# A nanobody against the strands and tail of a PqqD family protein

A tryptophan in a loop near the C-terminus is the most distinctive residue of this site on the target, a PqqD family protein from Pseudomonadota. The site also takes in a helical stretch rich in methionine and leucine, and strands bearing aliphatic side chains and glutamates. The structures here were modeled, so every effect on binding is a prediction and none was measured.

Target sequence: MQYRPNEPDVVSEILDGEAVVIHLQSGTYYSLRDAALDVWQGLAAGWTADDIAACLADDAGVARESVAEPVADFVAQLVAEELVVPYATAGRDAARPFAPRGVFAAPQLQKFTDMQEMLLIDPIHEVTEAGWPIKNPKAE

Starting nanobody sequence: EVQLVESGGGLVQAGGSLRLFCAASGFTISGYFMAWLRQAPGKRREWVALITERGYTSYADSVKDRFTISRDNAKNTVSLQMNSLKPEDTAIYFCARLRLLVVELWGQGTQVTVSS

Computed backbone of the complex, before any changes:
Amino acid sequence: MQYRPNEPDVVSEILDGEAVVIHLQSGTYYSLRDAALDVWQGLAAGWTADDIAACLADDAGVARESVAEPVADFVAQLVAEELVVPYATAGRDAARPFAPRGVFAAPQLQKFTDMQEMLLIDPIHEVTEAGWPIKNPKAE
Amino acid sequence: EVQLVESGGGLVQAGGSLRLFCAASGFTISGYFMAWLRQAPGKRREWVALITERGYTSYADSVKDRFTISRDNAKNTVSLQMNSLKPEDTAIYFCARLRLLVVELWGQGTQVTVSS
Repeated sequence: MQYRPNEPDVVSEILDGEAVVIHLQSGTYYSLRDAALDVWQGLAAGWTADDIAACLADDAGVARESVAEPVADFVAQLVAEELVVPYATAGRDAARPFAPRGVFAAPQLQKFTDMQEMLLIDPIHEVTEAGWPIKNPKAE
Repeated sequence: EVQLVESGGGLVQAGGSLRLFCAASGFTISGYFMAWLRQAPGKRREWVALITERGYTSYADSVKDRFTISRDNAKNTVSLQMNSLKPEDTAIYFCARLRLLVVELWGQGTQVTVSS
């Protein structure tokens, strides 16, 4: 079974070895790193779970059997969260969609149920105390 | 210098409309998720609307169907159309640049006051 990201309802941003995946209808978001990021990128490129698992196992120098089940379990979690949907396609990207890591750990799906949680960054931004902070830090 | 500058705030009667603008300088918005946040006296800062680099949007439940976020990558601006305004929409509104849903940069804010 081939899967793809559930666009346009599910979107993602990938930067610095992490993906944030957002379900735009529910406001639920997820953090993916390491093997989870690799599986996400592989599915987005049209790779099957089996092909991704084989690639991850070869990169880590471990038996494919030790990788296949954790990867399949993770893909089942993505399906259960409606982050990916079944997809029929004639092919996939030939180029591998993720860099070798040299190690394998079971991919994990870190879920957050309320995007408002990201707004609890710094209590000094509350208006009731001393007024609003005057300036943002400059970015270079 | 990297900046976001909000404008378009003001006093408006309940049921009215207002459009906020955010101008970015020192960087191009085209590769970023952008958002509007707001903060009212006595309340936490809250997320209002988000727009992805590809133009997909998400809204807080309290503003859904009343507010519309949009981006104009050619003009390097983000806007927020606010319709059917209520007194509880009174707040300082901030434009924000996001990375992985974390606020990296926000402007000075623009005051919106909705009278009954």

Numbering runs sequentially along each chain, with no antibody scheme. At the start, the nanobody's framework covered the target's helical stretch and that tryptophan, W132, while its CDRs lay mainly over the strands and neighboring loops. Each round mutated the best design so far, called the reference, and was compared with it.

## The CDR loops on the target's strands

The first round, S58W+L101W, ranked far lower, and the variant could not be placed reliably on the target. In CDR2, S58 had hydrogen-bonded to the backbone of target L24. In CDR3, L101 had nestled among target V20, I22, Y29, M115 and M118. A tryptophan may have overfilled that hydrophobic pocket, though this round could not separate the two mutations.

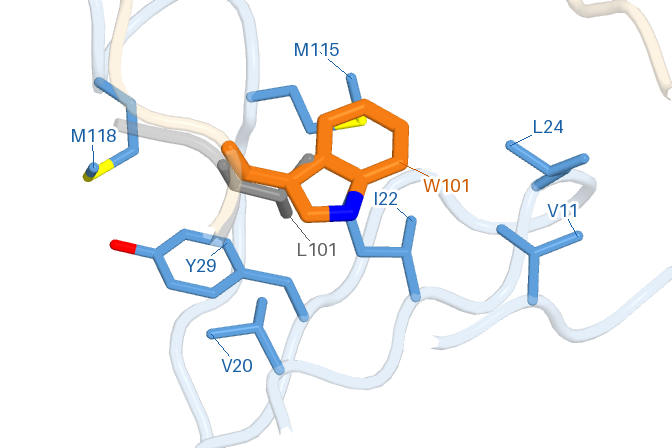
L101W near target V20, I22, Y29, M115 and M118, with the old side chain gray, the new one orange and target residues blue. Here and below, any dashes link polar atoms that lie close in one sampled model; some don't hold up in repeat predictions, and the text doesn't count them.

S58A+L100V was predicted to diminish binding greatly, again leaving the binding geometry uncertain. Alanine lacked the hydroxyl that S58 had offered to target L24. L100 in CDR3 had rested against target E13, L15 and V20, with a backbone hydrogen bond to E13, and a shorter, beta-branched valine might have spanned that surface poorly.

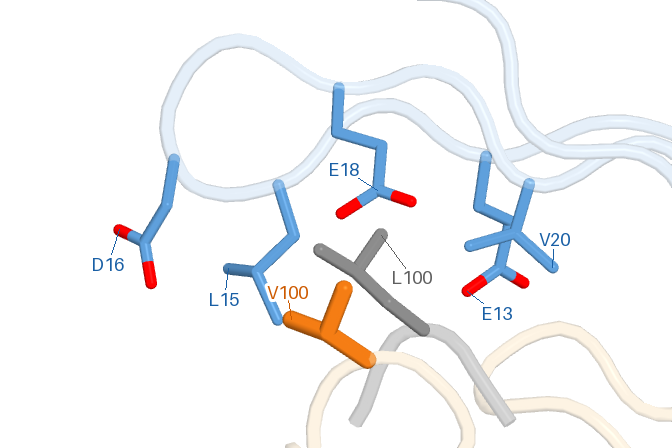
L100V beside target E13, L15 and V20.

F33S, in CDR1, was predicted to be very harmful. The phenylalanine had leaned on target E13 and I22, and with serine no dependable complex emerged. Since this mutation came alone, the interface probably needed a broad side chain there.

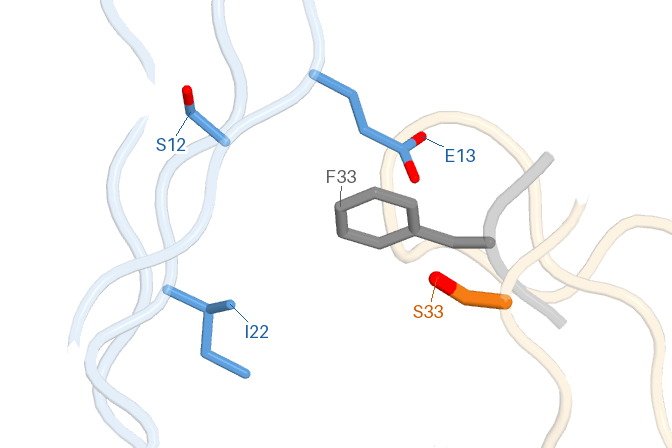
F33S facing target S12, E13 and I22.

Next came L98M+L101I, which ranked lower and gave no trustworthy placement. Nanobody L98 had made no lasting contact with the target, so suspicion fell on position 101, where isoleucine preserved size and hydrophobicity but moved the branch toward the backbone. An effect of M98 on the loop's shape remained possible.

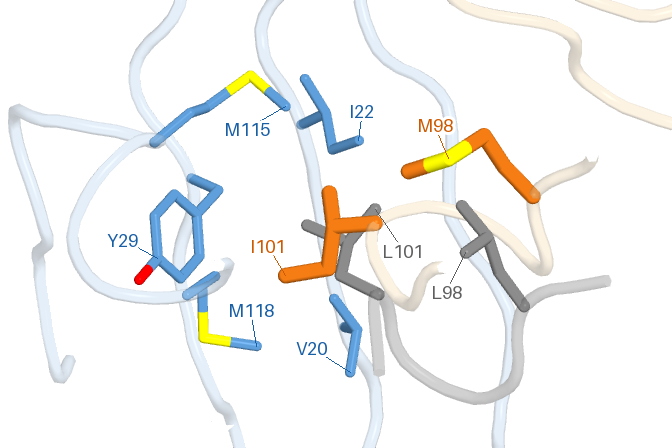
L101I and L98M with target V20, I22, Y29, M115 and M118.

R99G was predicted to destabilize the complex severely, and its arrangement became unclear. This CDR3 arginine had lain against target L15, presumably through its aliphatic stem. Glycine removed that surface and may also have loosened the loop leading into L100 and L101.

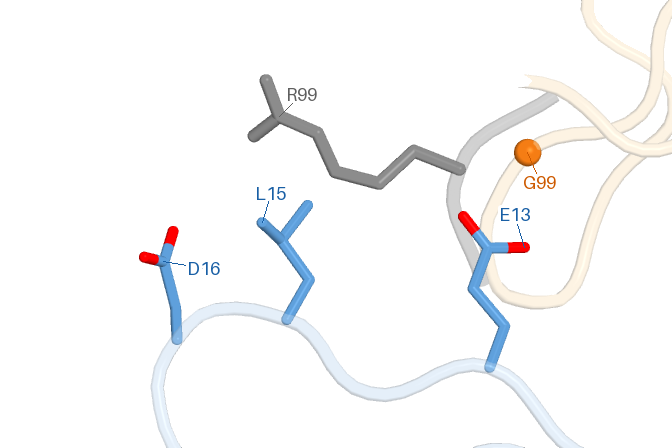
R99G near target E13, L15 and D16.

With L100D+L101E, the design ranked much lower and found no convincing fit. Both leucines had covered largely nonpolar target surface, including V20. Carboxylates are costly to bury, and the target's nearby E13 and E18 could have repelled them. The starting design remained the reference.

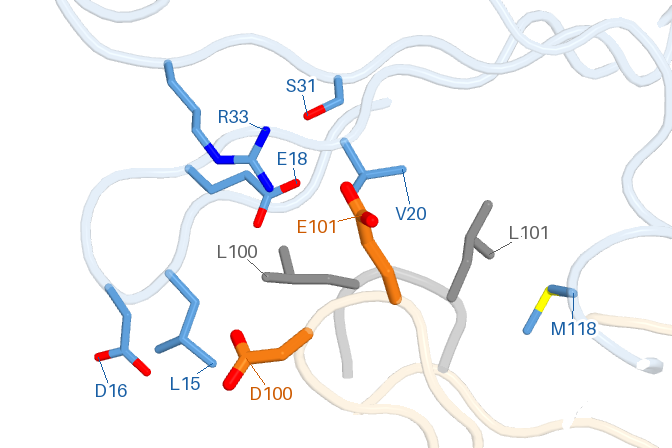
L100D and L101E, laid onto the earlier design's pose, near target L15, D16, E18, V20 and M118.

## CDR2 and the edge of the helix

E53D+S58W was predicted to boost binding and became the reference. Position 53 had no persistent target contact before or after. W58 gave up the serine's hydrogen bond but stayed against target L24 and reached G27 and M115. The nanobody shifted, its framework W47 gaining a hydrogen bond to the backbone of target M115 while its F33 slipped off target I22.

The indole bridging toward the helix was the likelier source of the gain, although it was not tested alone. Its acceptance here also pointed to L101W as the trouble in the first round.

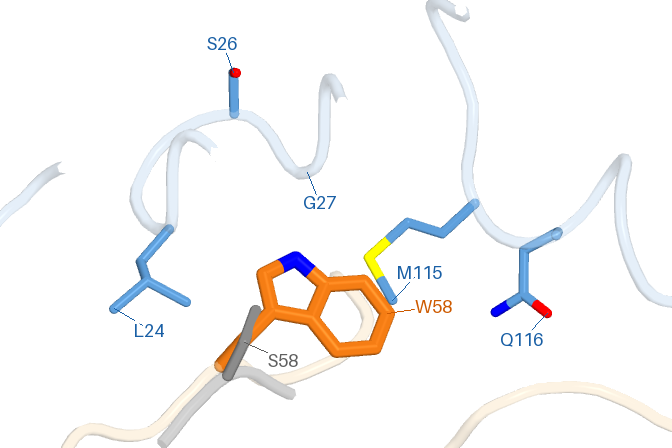
S58W among target L24, G27 and M115.

## Along CDR3

R99H+L101Y was predicted to diminish binding sharply, with no reliable model of the complex. Histidine replaced the long stem that had met target L15, and tyrosine brought a rigid ring and a hydroxyl to the pocket around target V20 and M118. Either could have been responsible.

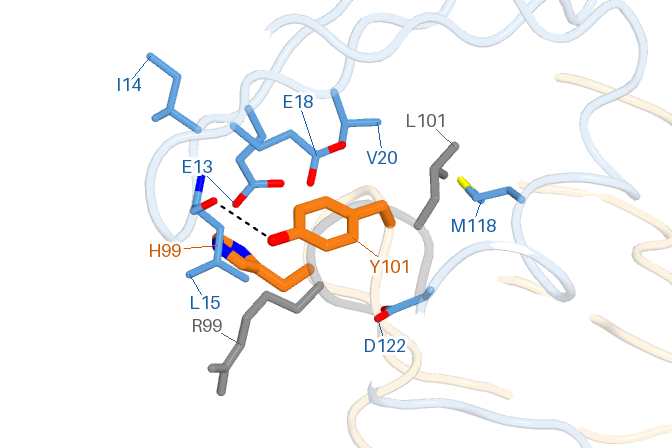
L101Y and R99H near target E13, L15, V20 and M118.

V103L+L105I, at the end of CDR3, was predicted to be harmless but no help, and was not kept. The nanobody moved, yet L103 lay against target W132 as the valine had, and I105 lost only a glancing contact with target N136. These conservative swaps apparently changed little that mattered.

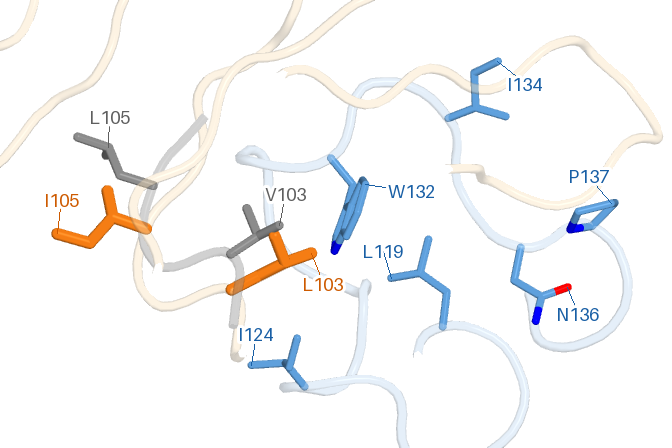
V103L and L105I near target W132, I134, N136 and P137.

## CDR1 and CDR3 across the strands

F33W ranked higher and was carried forward. In the reference, the phenylalanine had only grazed target V11, S12, E13 and I22, whereas the tryptophan settled firmly against them. The larger ring seemed to close a gap over the strands, consistent with the earlier loss on shrinking this residue to serine.

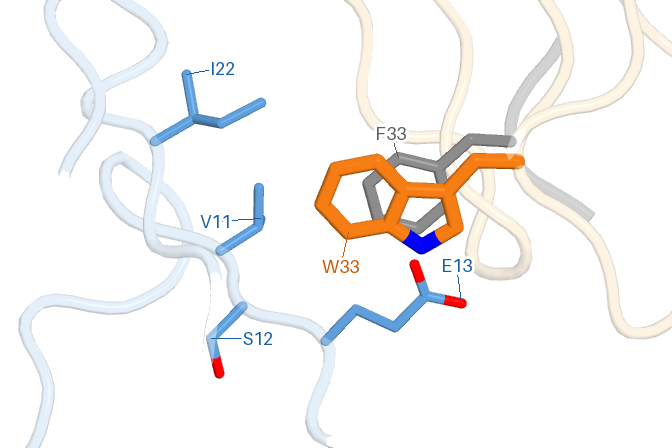
F33W against target V11, S12, E13 and I22.

W33H+V102R was predicted to be strongly destabilizing. H33 held on to target E13 alone. V102 had had no regular partner, while R102 formed salt bridges with target E18 and D122 and a hydrogen bond to target Y29. However, the nanobody shifted, breaking the salt bridge from its R54 to target E7 and parting its Y56 from target V11 and its L100 from target E18. The new polar contacts evidently did not make up for the losses, whichever mutation caused the shift.

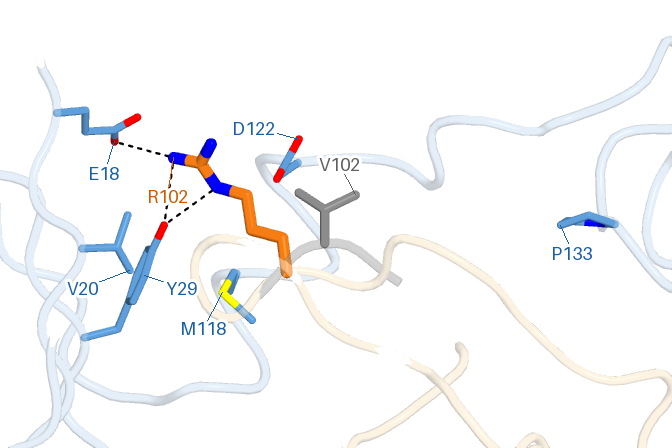
V102R near target E18, Y29 and D122.

## CDR3 and the target's tail

R99M+L105P ranked far below the reference. Methionine preserved the contact with target L15, and nanobody L101 even gained contact with target M115. P105, though, lost the leucine's contact with target P137, and framework W106 came away from target N136. Proline may have distorted the base of CDR3, or the arginine's charge may have mattered near the acidic strands; the contacts did not settle which.

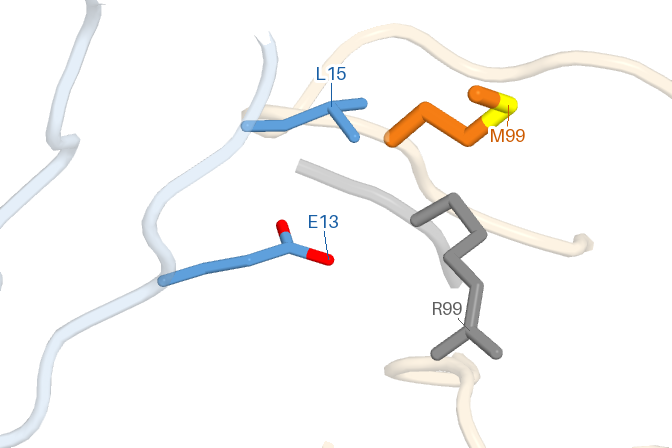
R99M beside target E13 and L15.

V102K+V103I was predicted to be helpful, and this variant took over as the reference. V103 had merely brushed target K135, whereas I103 sat against target W132. K102 made only a light contact with target M118. Closer packing on the indole was a plausible cause, as was a positive charge near the target's acidic residues, but no lysine salt bridge appeared and neither mutation was isolated.

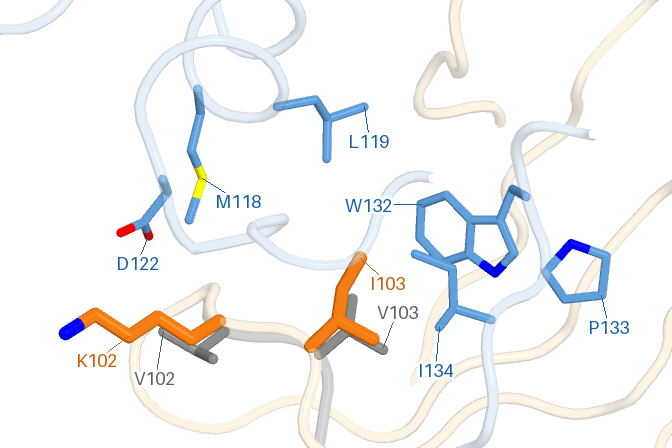
V103I and V102K near target M118, D122 and W132.

## The pocket between strands and helix

L101V was predicted to weaken binding greatly. Valine still touched target V20 and I22 but no longer reached Y29, M115 or M118. In the framework, L37 and F94 also lost target W132, and W47 lost target M118. The leucine thus seemed to tie the target's strands to its helix and help seat the rest of the nanobody.

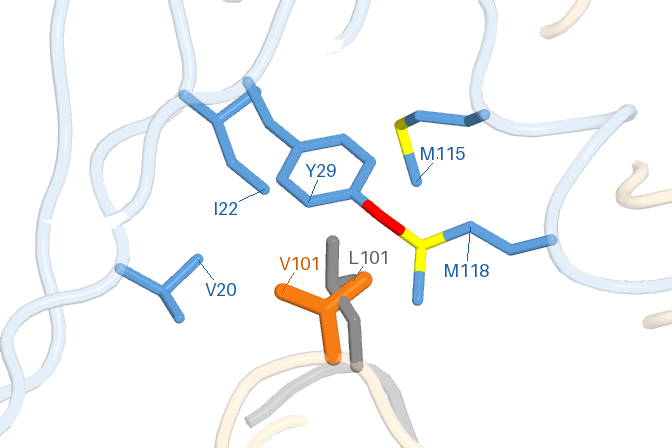
L101V among target V20, I22, Y29, M115 and M118.

L101G ranked far lower too. Glycine only skimmed target E13, V20, Y29 and M118, presumably leaving the pocket empty. Nanobody L37 again separated from target W132, and L100 from target E18.

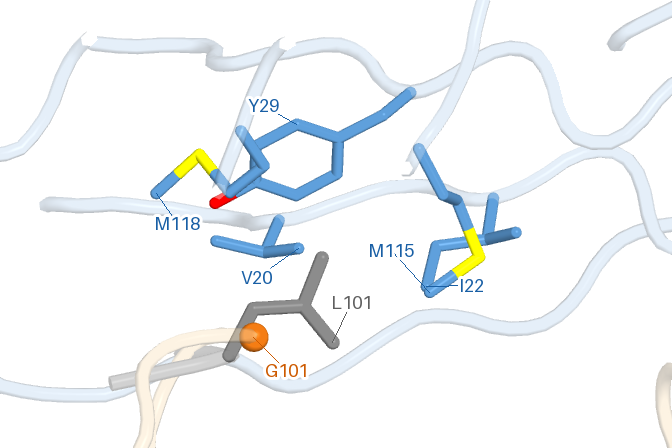
L101G facing target V20, I22, Y29, M115 and M118.

For R99G+L101P, the prediction was a large loss of binding, with no well-defined complex. Glycine at 99 had already been damaging alone in the starting design. Proline removed the leucine's reach into the target's pocket and constrained the backbone, but its own share could not be judged.

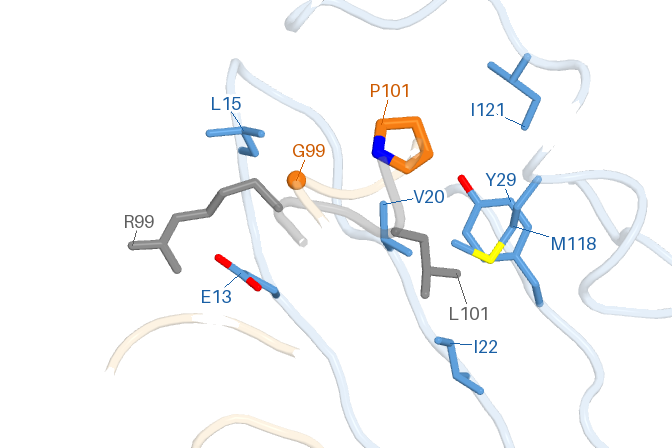
L101P and R99G near target L15, V20, I22, Y29 and M118.

L101K was predicted to be very harmful, and the nanobody could not be positioned with confidence. Lysine had the length to enter the pocket, but lacked leucine's branched tip and would probably have buried a charge among target V20, Y29 and M118.

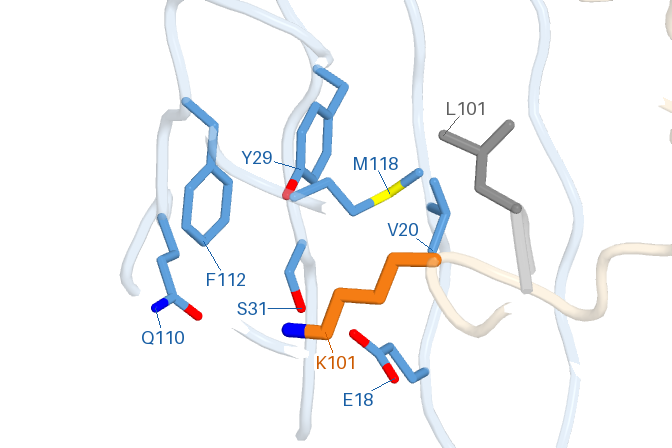
L101K near target E18, V20, Y29 and M118.

## The whole interface

The best design overall carried F33W+E53D+S58W+V102K+V103I. It ranked far higher than the start, and its interface was predicted with confidence.

Final nanobody sequence: EVQLVESGGGLVQAGGSLRLFCAASGFTISGYWMAWLRQAPGKRREWVALITDRGYTWYADSVKDRFTISRDNAKNTVSLQMNSLKPEDTAIYFCARLRLLKIELWGQGTQVTVSS

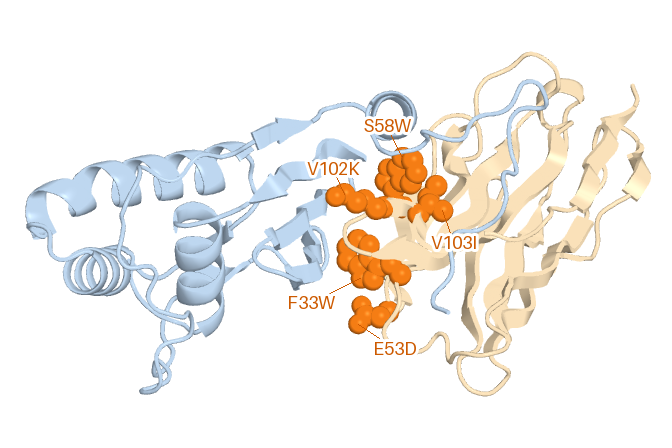
The final complex, with the target pale blue, the nanobody pale orange and the side chains that differ from the start as orange spheres.

Above all, the predictions favored leucine at nanobody position 101, in the pocket formed by target V20, I22, Y29, M115 and M118. Every variant that replaced it ranked lower, suggesting a need for both its shape and its hydrophobicity. They also favored keeping R99 and L100 over target L15 and E13, although L100 was only changed alongside other residues.

Around that core, the models favored large aromatics: W33 over target V11 to E13 and I22, and, less directly shown, W58 between target L24 and M115. Target W132 was covered by aliphatic I103 together with framework L37, Q39, R45, F94 and W106. Framework W47 on the helix, Y56 against target P8, V11 and L24, and the salt bridge from R54 to target E7 completed the main contacts, though none was tested by mutation.

The predictions argued against small residues at 33, glycine at 99, and shorter, bulkier or charged side chains at 101, with proline at 105 also suspect. They accommodated lysine at the peripheral position 102, but gave no support for trading hydrophobic coverage of the strands for extra salt bridges.